# Nanobody variants against an EthD family reductase

The target was an EthD family reductase from Comamonadaceae.

Target sequence: MIKLSVLYPNVPGGRFDLDYYRRHHLALLKARLGDACKGYVVCAGVSGLERDSAAPYVATCELLFDSREAFEQAFLPHGPAFRADHPNYTDIAPVRMVSEVVG

Starting nanobody, numbered sequentially along the chain: QVQLVESGGGLVQPGGSLRLSCAASGFTFSSYWMNWYRQVPGQGLEWVTSIYDEKNTHYADSVKGRFTVSRDNPKSTVSLQMNSLKPEDTGVYYCMARDAARGTYQHWGQGTQVTVSS

Structure prediction before any mutation:
């Protein structure tokens, strides 16, 4: 099982419109990925591990696929559409990582 | 009820100066990053500067050396001193408050117009 993580760093000025993300961007992801994406987890950062520390990311999005091949076939063709929507909700450059689920 | 009210905008000649102010209420001011953004005609919303405290102050490259941001926590205000103004600085300037820990908690003012023109 493969996971795509999209992490939006907590930078000083970073604009992130969570309402737009939940209402529109997530809907776009679901419409384009369909049943190929087996799970969607969207989180708003609360804190670092210590209560007094700032969350290292303002928001995160995690997507699950059955395999690397399933991810590449389902996700990559829609990259342009997903990137075109980014300015509508954020000016933060995300950190992206593809991971294998091993636990 | 969170409120951010910008003031101090106006018309100024190139090379002139303006001082913007943003008065805040309805949240714990000292725990928020205070930011200035601007909407320049024909362009998207552009980040200008951010301040948390004396050690955590940041500027866009386009304004470094000309603009100075400051905050007064007892008065719940943030100010932007704009010197050596250029026509390219024309736009609507917005104050934005962002919770330092929970970065999606963001509040915007209504904006103040700055016009740099002969």
């Amino acid at each position: 099982m493969i996971k795509l993580s999209v992490l939006y760093p907590n930078v000083p000025g970073g604009r992130f419109d969570l309402d737009y993300y939940r209402r529109h961007h997530l809907a776009l992801l679901k419409a384009r990925l369909g049943d190929a994406c087996k799970g969607y987890v969207v989180c708003a950062g609360v804190s670092g591990l210590e209560r007094d520390s700032a969350a290292p990311y303002v928001a995160t999005c995690e997507l699950l696929f059955d395999s690397r091949e399933a991810f590449e076939q389902a996700f990559l063709p829609h990259g342009p559409a997903f990137r075109a929507d980014h300015p509508n909700y954020t000016d933060i450059a995300p950190v992206r990582m593809v991971s294998e689920v091993v636990g | 009820q969170v409120q951010l009210v910008e003031s101090g905008g106006g018309l100024v000649q190139p090379g002139g100066s303006l001082r913007l102010s943003c008065a805040a209420s309805g949240f714990t001011f000292s725990s928020y990053w205070m930011n200035w953004y601007r909407q320049v005609p024909g362009q998207g919303l552009e980040w200008v500067t951010s301040i948390y405290d004396e050690k955590n102050t940041h500027y866009a490259d386009s304004v470094k050396g000309r603009f100075t941001v400051s905050r007064d926590n007892p008065k719940s205000t943030v100010s932007l001193q704009m010197n050596s103004l250029k026509p390219e600085d024309t736009g609507v300037y917005y104050c934005m408050a962002r919770d330092a820990a929970r970065g999606t908690y963001q509040h915007w003012g209504q904006g103040t117009q700055v016009t740099v023109s002969s």

All structures and outcomes below were computed, and none was measured in a laboratory.

## The target's Pro12–Gly13 loop and its surroundings

In trial 1, N35K with M96Q was predicted to destabilize the complex severely. The binder's Asn35 had only grazed target Pro12 and Gly13, and its Met96 had grazed Gly13 and Gly14. The variant could not be placed reliably on the target, and neither change could be blamed individually. The starting design remained the incumbent.

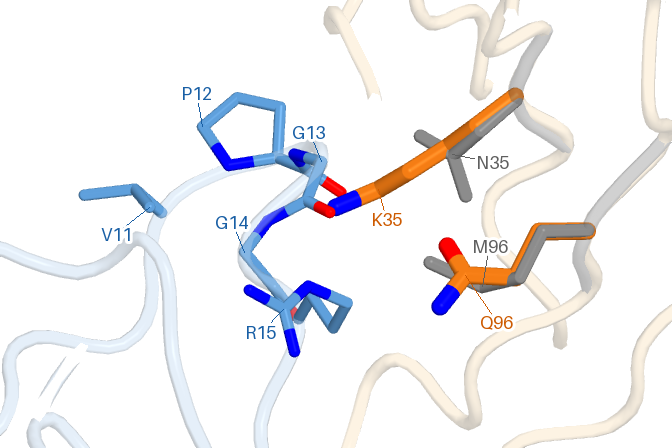
N35K and M96Q overlaid on the earlier pose near target Val11 to Arg15, with old side chains gray, new ones orange and target residues blue. These views use one predicted model apiece and draw its polar contacts as dashes; the text counts only contacts that most of the models share.

In trial 2, S50R greatly reduced predicted target engagement. The binder's Ser50, in CDR2, had rested against target Pro12 and hydrogen-bonded to the Gly13 backbone. Arginine gave no dependable binding geometry, suggesting that this position suited a small hydroxyl side chain close to the loop.

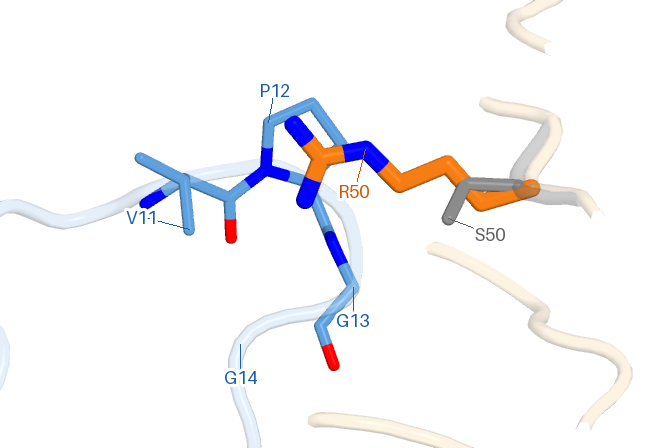
S50R overlaid on the earlier pose beside target Val11 to Gly14.

Trial 3, G103D, was a large predicted regression from the incumbent. The binder's Gly103, in CDR3, had only brushed target Val58, yet the variant's placement was uncertain. Glycine may have been needed for its small size or backbone flexibility.

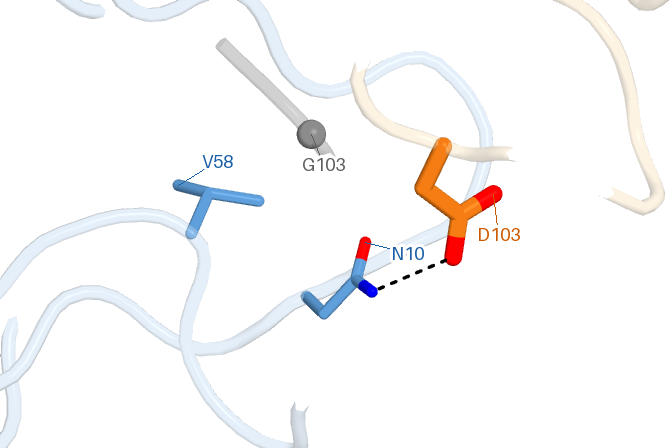
G103D with target Asn10 and Val58.

With H58R and R98L swapped in for trial 4, the binder was predicted to be much weaker. Its His58 had lain against target Pro12, while its Arg98 had hydrogen-bonded to Asn10 and the backbone of Val11 and Gly14. No credible arrangement emerged. Leucine cannot make those side-chain bonds, a plausible cause, although H58R was not tested separately.

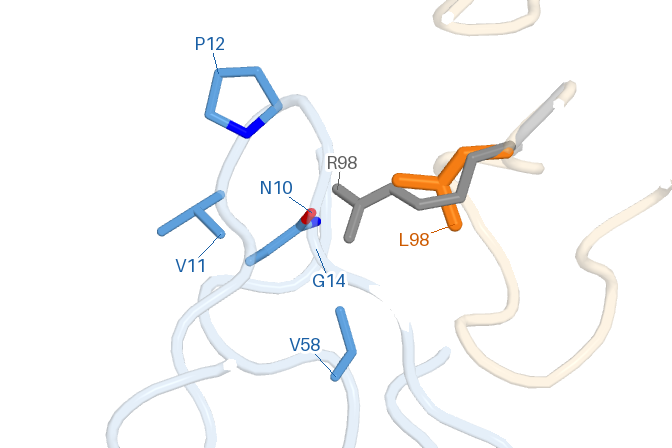
R98L overlaid on the earlier pose near target Asn10, Val11, Pro12, Gly14 and Val58.

For R102T with Q106Y, in trial 5, predicted binding was far lower. The binder's Arg102 had leaned on target Val46. Its Gln106 had hydrogen-bonded to the backbone of target Gly14 and Phe16 while lying against Arg15 and Phe16. The variant had no well-defined position, perhaps because tyrosine could not reproduce the amide's bonds, though the changes were not separated.

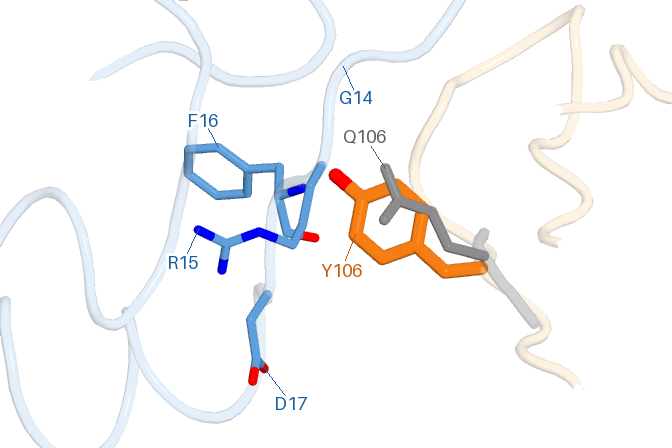
Q106Y overlaid on the earlier pose beside target Gly14 to Asp17.

In trial 6, the N35I and Q106I changes severely compromised predicted affinity. Both put branched hydrocarbons in place of binder amides facing the target's Pro12–Phe16 stretch, and the modelled complex was unreliable. Either could have been responsible, though Gln106 had more contact to lose.

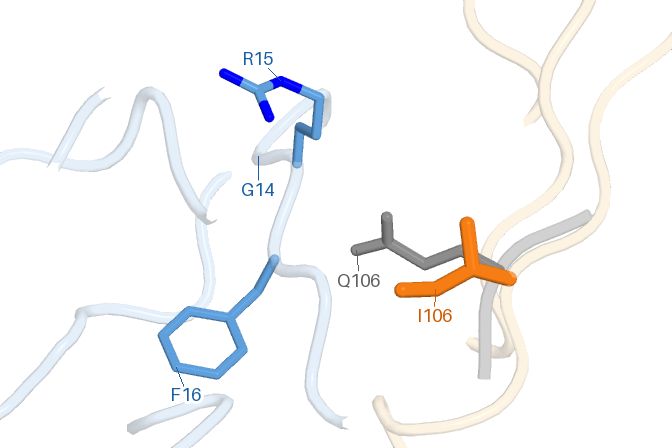
Q106I overlaid on the earlier pose beside target Gly14, Arg15 and Phe16.

The predicted outcome of S50P, in trial 7, was a strongly destabilized complex. As with arginine at this position, no trustworthy placement was found. Proline lacks the hydroxyl available for bonding to target Gly13 and may also have distorted the binder's strand. Both results pointed to a need for serine's compact polar group.

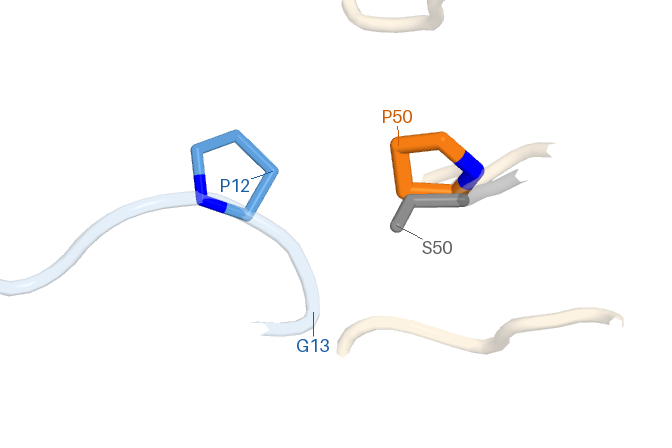
S50P with target Pro12 and Gly13.

## The CDR3 face

In trial 8, A100P with A101L sharply reduced modelled engagement. The binder's Ala100 had hydrogen-bonded through its backbone to target Asn10, and its Ala101 had paired backbone to backbone with target Ala55. The variant found no settled position. Proline restricts the main chain and lacks an amide hydrogen, so it may have upset this arrangement, but leucine's share was unknown.

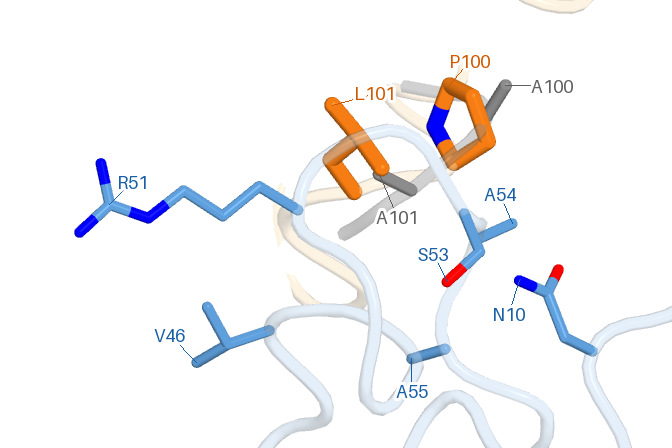
A100P and A101L overlaid on the earlier pose near target Asn10, Val46 and Ser53 to Ala55.

Trial 9, G103R, fell far below the incumbent in predicted binding. The light contact with target Val58 again gave way to an uncertain complex. Since opposite charges fared alike at binder position 103, size or backbone shape seemed a likelier constraint than charge sign.

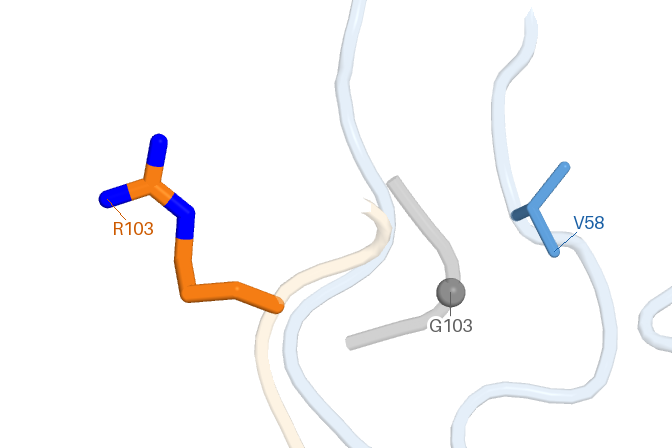
G103R overlaid on the earlier pose beside target Val58.

Introducing M96T in trial 10 gave a much weaker predicted binder, with no reliable orientation on the target. The marginal contacts of binder Met96 with target Gly13 and Gly14 did not explain so large a loss. Methionine may instead have supported the base of CDR3.

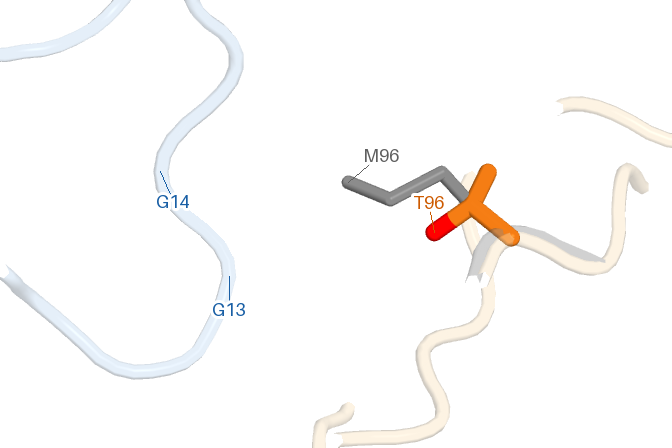
M96T overlaid on the earlier pose beside target Gly13 and Gly14.

For T104R, in trial 11, computed binding was far lower. The binder's Thr104 had nestled against target Leu18 and Val58, whereas the arginine variant could not be positioned with confidence. A long, charged side chain probably fitted this hydrophobic patch poorly.

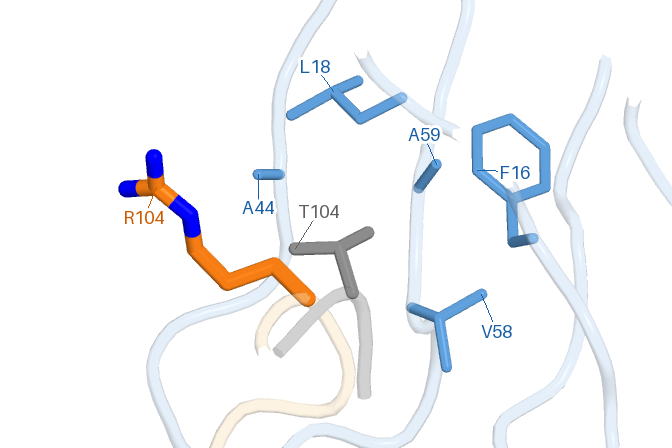
T104R with target Phe16, Leu18, Ala44, Val58 and Ala59.

In trial 12, the A101K and R102I changes boosted predicted affinity. The binder's Lys101 kept the backbone bond to target Ala55 and added contact with target Asp52 and Ala54, bringing a positive charge near an acid. Its Ile102 retained the Val46 contact with a side chain chemically better matched to valine. Either or both could have produced the gain, and both were carried into the new incumbent.

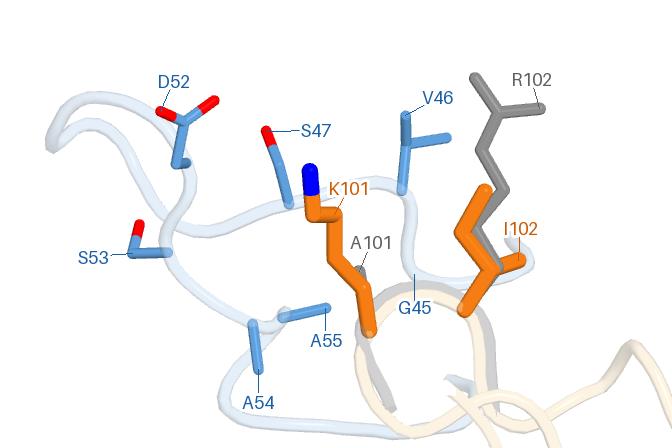
A101K and R102I with target Gly45 to Ser47 and Asp52 to Ala55.

In trial 13, Q106F was predicted to destabilize the complex greatly. The binder's Phe106 lay against target Phe16 and Asp17, and its Thr104 gained contact with Phe16, but the Arg15 contact and the bonds to the Gly14 and Phe16 backbone disappeared. This single change suggested that nonpolar contact could not replace glutamine's hydrogen bonds.

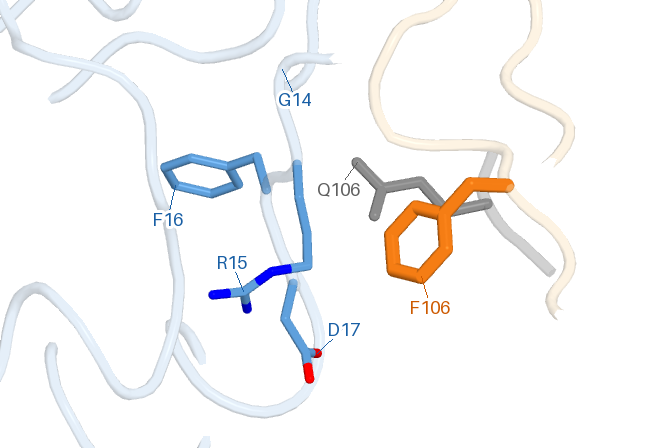
Q106F with target Gly14 to Asp17.

## CDR2 and the Gln106 site

In trial 14, H58Y left predicted engagement comparable to that of the incumbent. At binder position 58, tyrosine rested on target Pro12 just as histidine had, so either flat ring appeared adequate. The change was not carried forward.

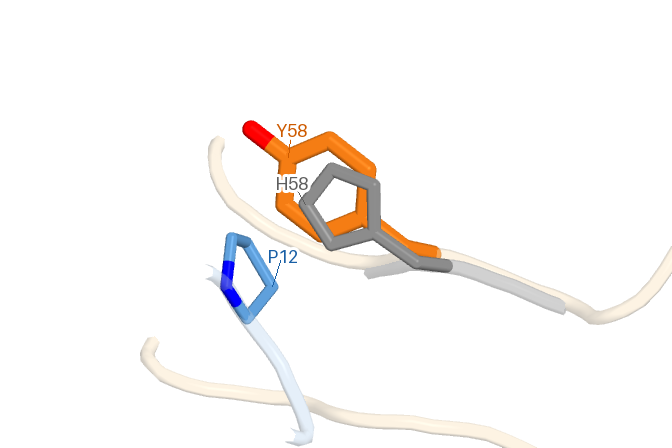
H58Y with target Pro12.

Trial 15, K101A with Q106S, was a steep predicted regression, and the complex was poorly defined. The binder lost the lysine that had reached target Asp52 and Ala54, and serine was probably too short to bridge Gly14 and Phe16. The starting design had accommodated Ala101, which cast more suspicion on Q106S without isolating it.

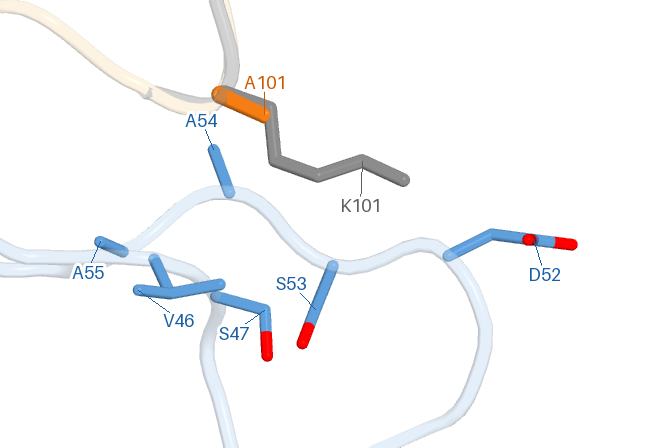
K101A with target Val46, Ser47 and Asp52 to Ala55.

With Y52L swapped in for trial 16, the binder was predicted to be stronger. Its Tyr52, in CDR2, had made no consistent target contact, whereas Leu52 sat against target Pro12, plausibly a better fit for that nonpolar ring. Elsewhere, binder Trp33 gained contact with target Asn10, and binder Tyr37 exchanged its bond to the Gly13 backbone for one to the Arg15 backbone. Binder Ser50 lost its Pro12 contact. The variant became the incumbent.

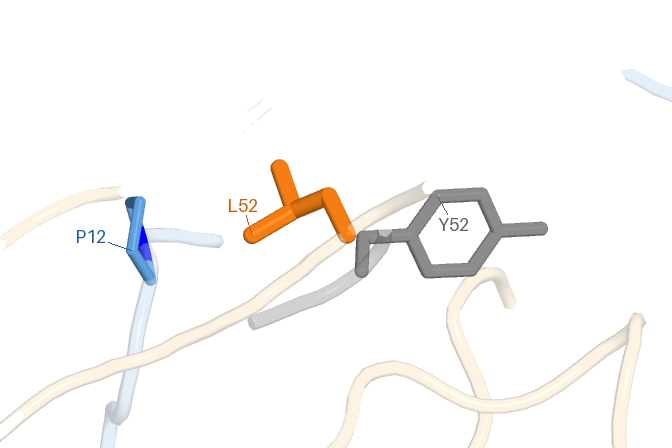
Y52L with target Pro12.

For N35L with Q106F, in trial 17, predicted binding was far lower. In the incumbent, binder Asn35 hydrogen-bonded to the target's Gly13 backbone, but leucine merely skimmed Pro12 and Gly13. Binder Phe106 touched Asp17 and lost glutamine's contacts with Gly14 to Phe16.

The binder's Tyr37 also lost its bond to Arg15, and its Ser50 switched from the Gly13 backbone to that of Pro12. New contacts from binder Trp47 to Gly13 and binder Arg98 to the Gly14 backbone evidently did not compensate. Q106F alone had already been very damaging, so the effect of N35L remained unresolved.

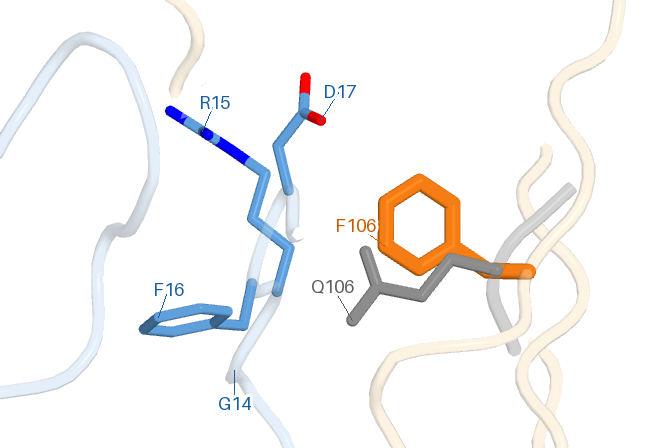
Q106F beside target Gly14, Arg15, Phe16 and Asp17.

## The whole interface

The best design was that of trial 16, carrying Y52L, A101K and R102I. It was predicted to bind far better than the starting nanobody, although its modelled interface was only moderately confident. In that model, binder Lys101 formed a salt bridge with target Asp52.

Final sequence: QVQLVESGGGLVQPGGSLRLSCAASGFTFSSYWMNWYRQVPGQGLEWVTSILDEKNTHYADSVKGRFTVSRDNPKSTVSLQMNSLKPEDTGVYYCMARDAKIGTYQHWGQGTQVTVSS

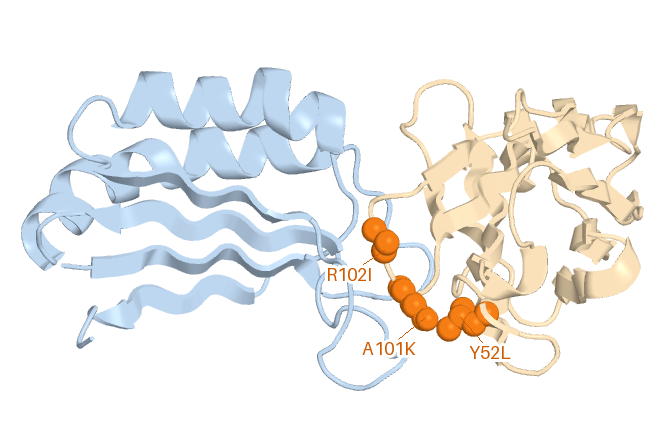
The final complex, with the target pale blue, the binder pale orange and side chains that differ from the start as orange spheres.

The predictions favored a binder that hydrogen-bonded along the target's Asn10–Phe16 loop, largely to its backbone. On the binder, Arg98 engaged Asn10 and Val11, Asn35 and Ser50 engaged Gly13, and Gln106 engaged Gly14 and Phe16. Framework Tyr37 bonded to target Arg15 and Asp91, with binder Trp108 also lying against Arg15. The main chain at binder positions 100 and 101 bonded to target Asn10 and Ala55.

Around these bonds, the models favored nonpolar or aromatic cover for target Pro12, supplied by binder Trp33, Leu52 and either histidine or tyrosine at 58. Compact, uncharged Thr104 suited the target's Leu18, Ala44 and Val58 patch. Lys101 facing target Asp52 and Ile102 facing target Val46 were favored as a pair.

The predictions argued against arginine or proline at binder position 50, threonine at 96, a charged replacement for Gly103, arginine at 104 and phenylalanine at 106. Every variant lacking Gln106 fared much worse. Replacing Asn35 or Arg98, or placing proline at 100, also looked unfavorable, although those changes were only tested alongside others.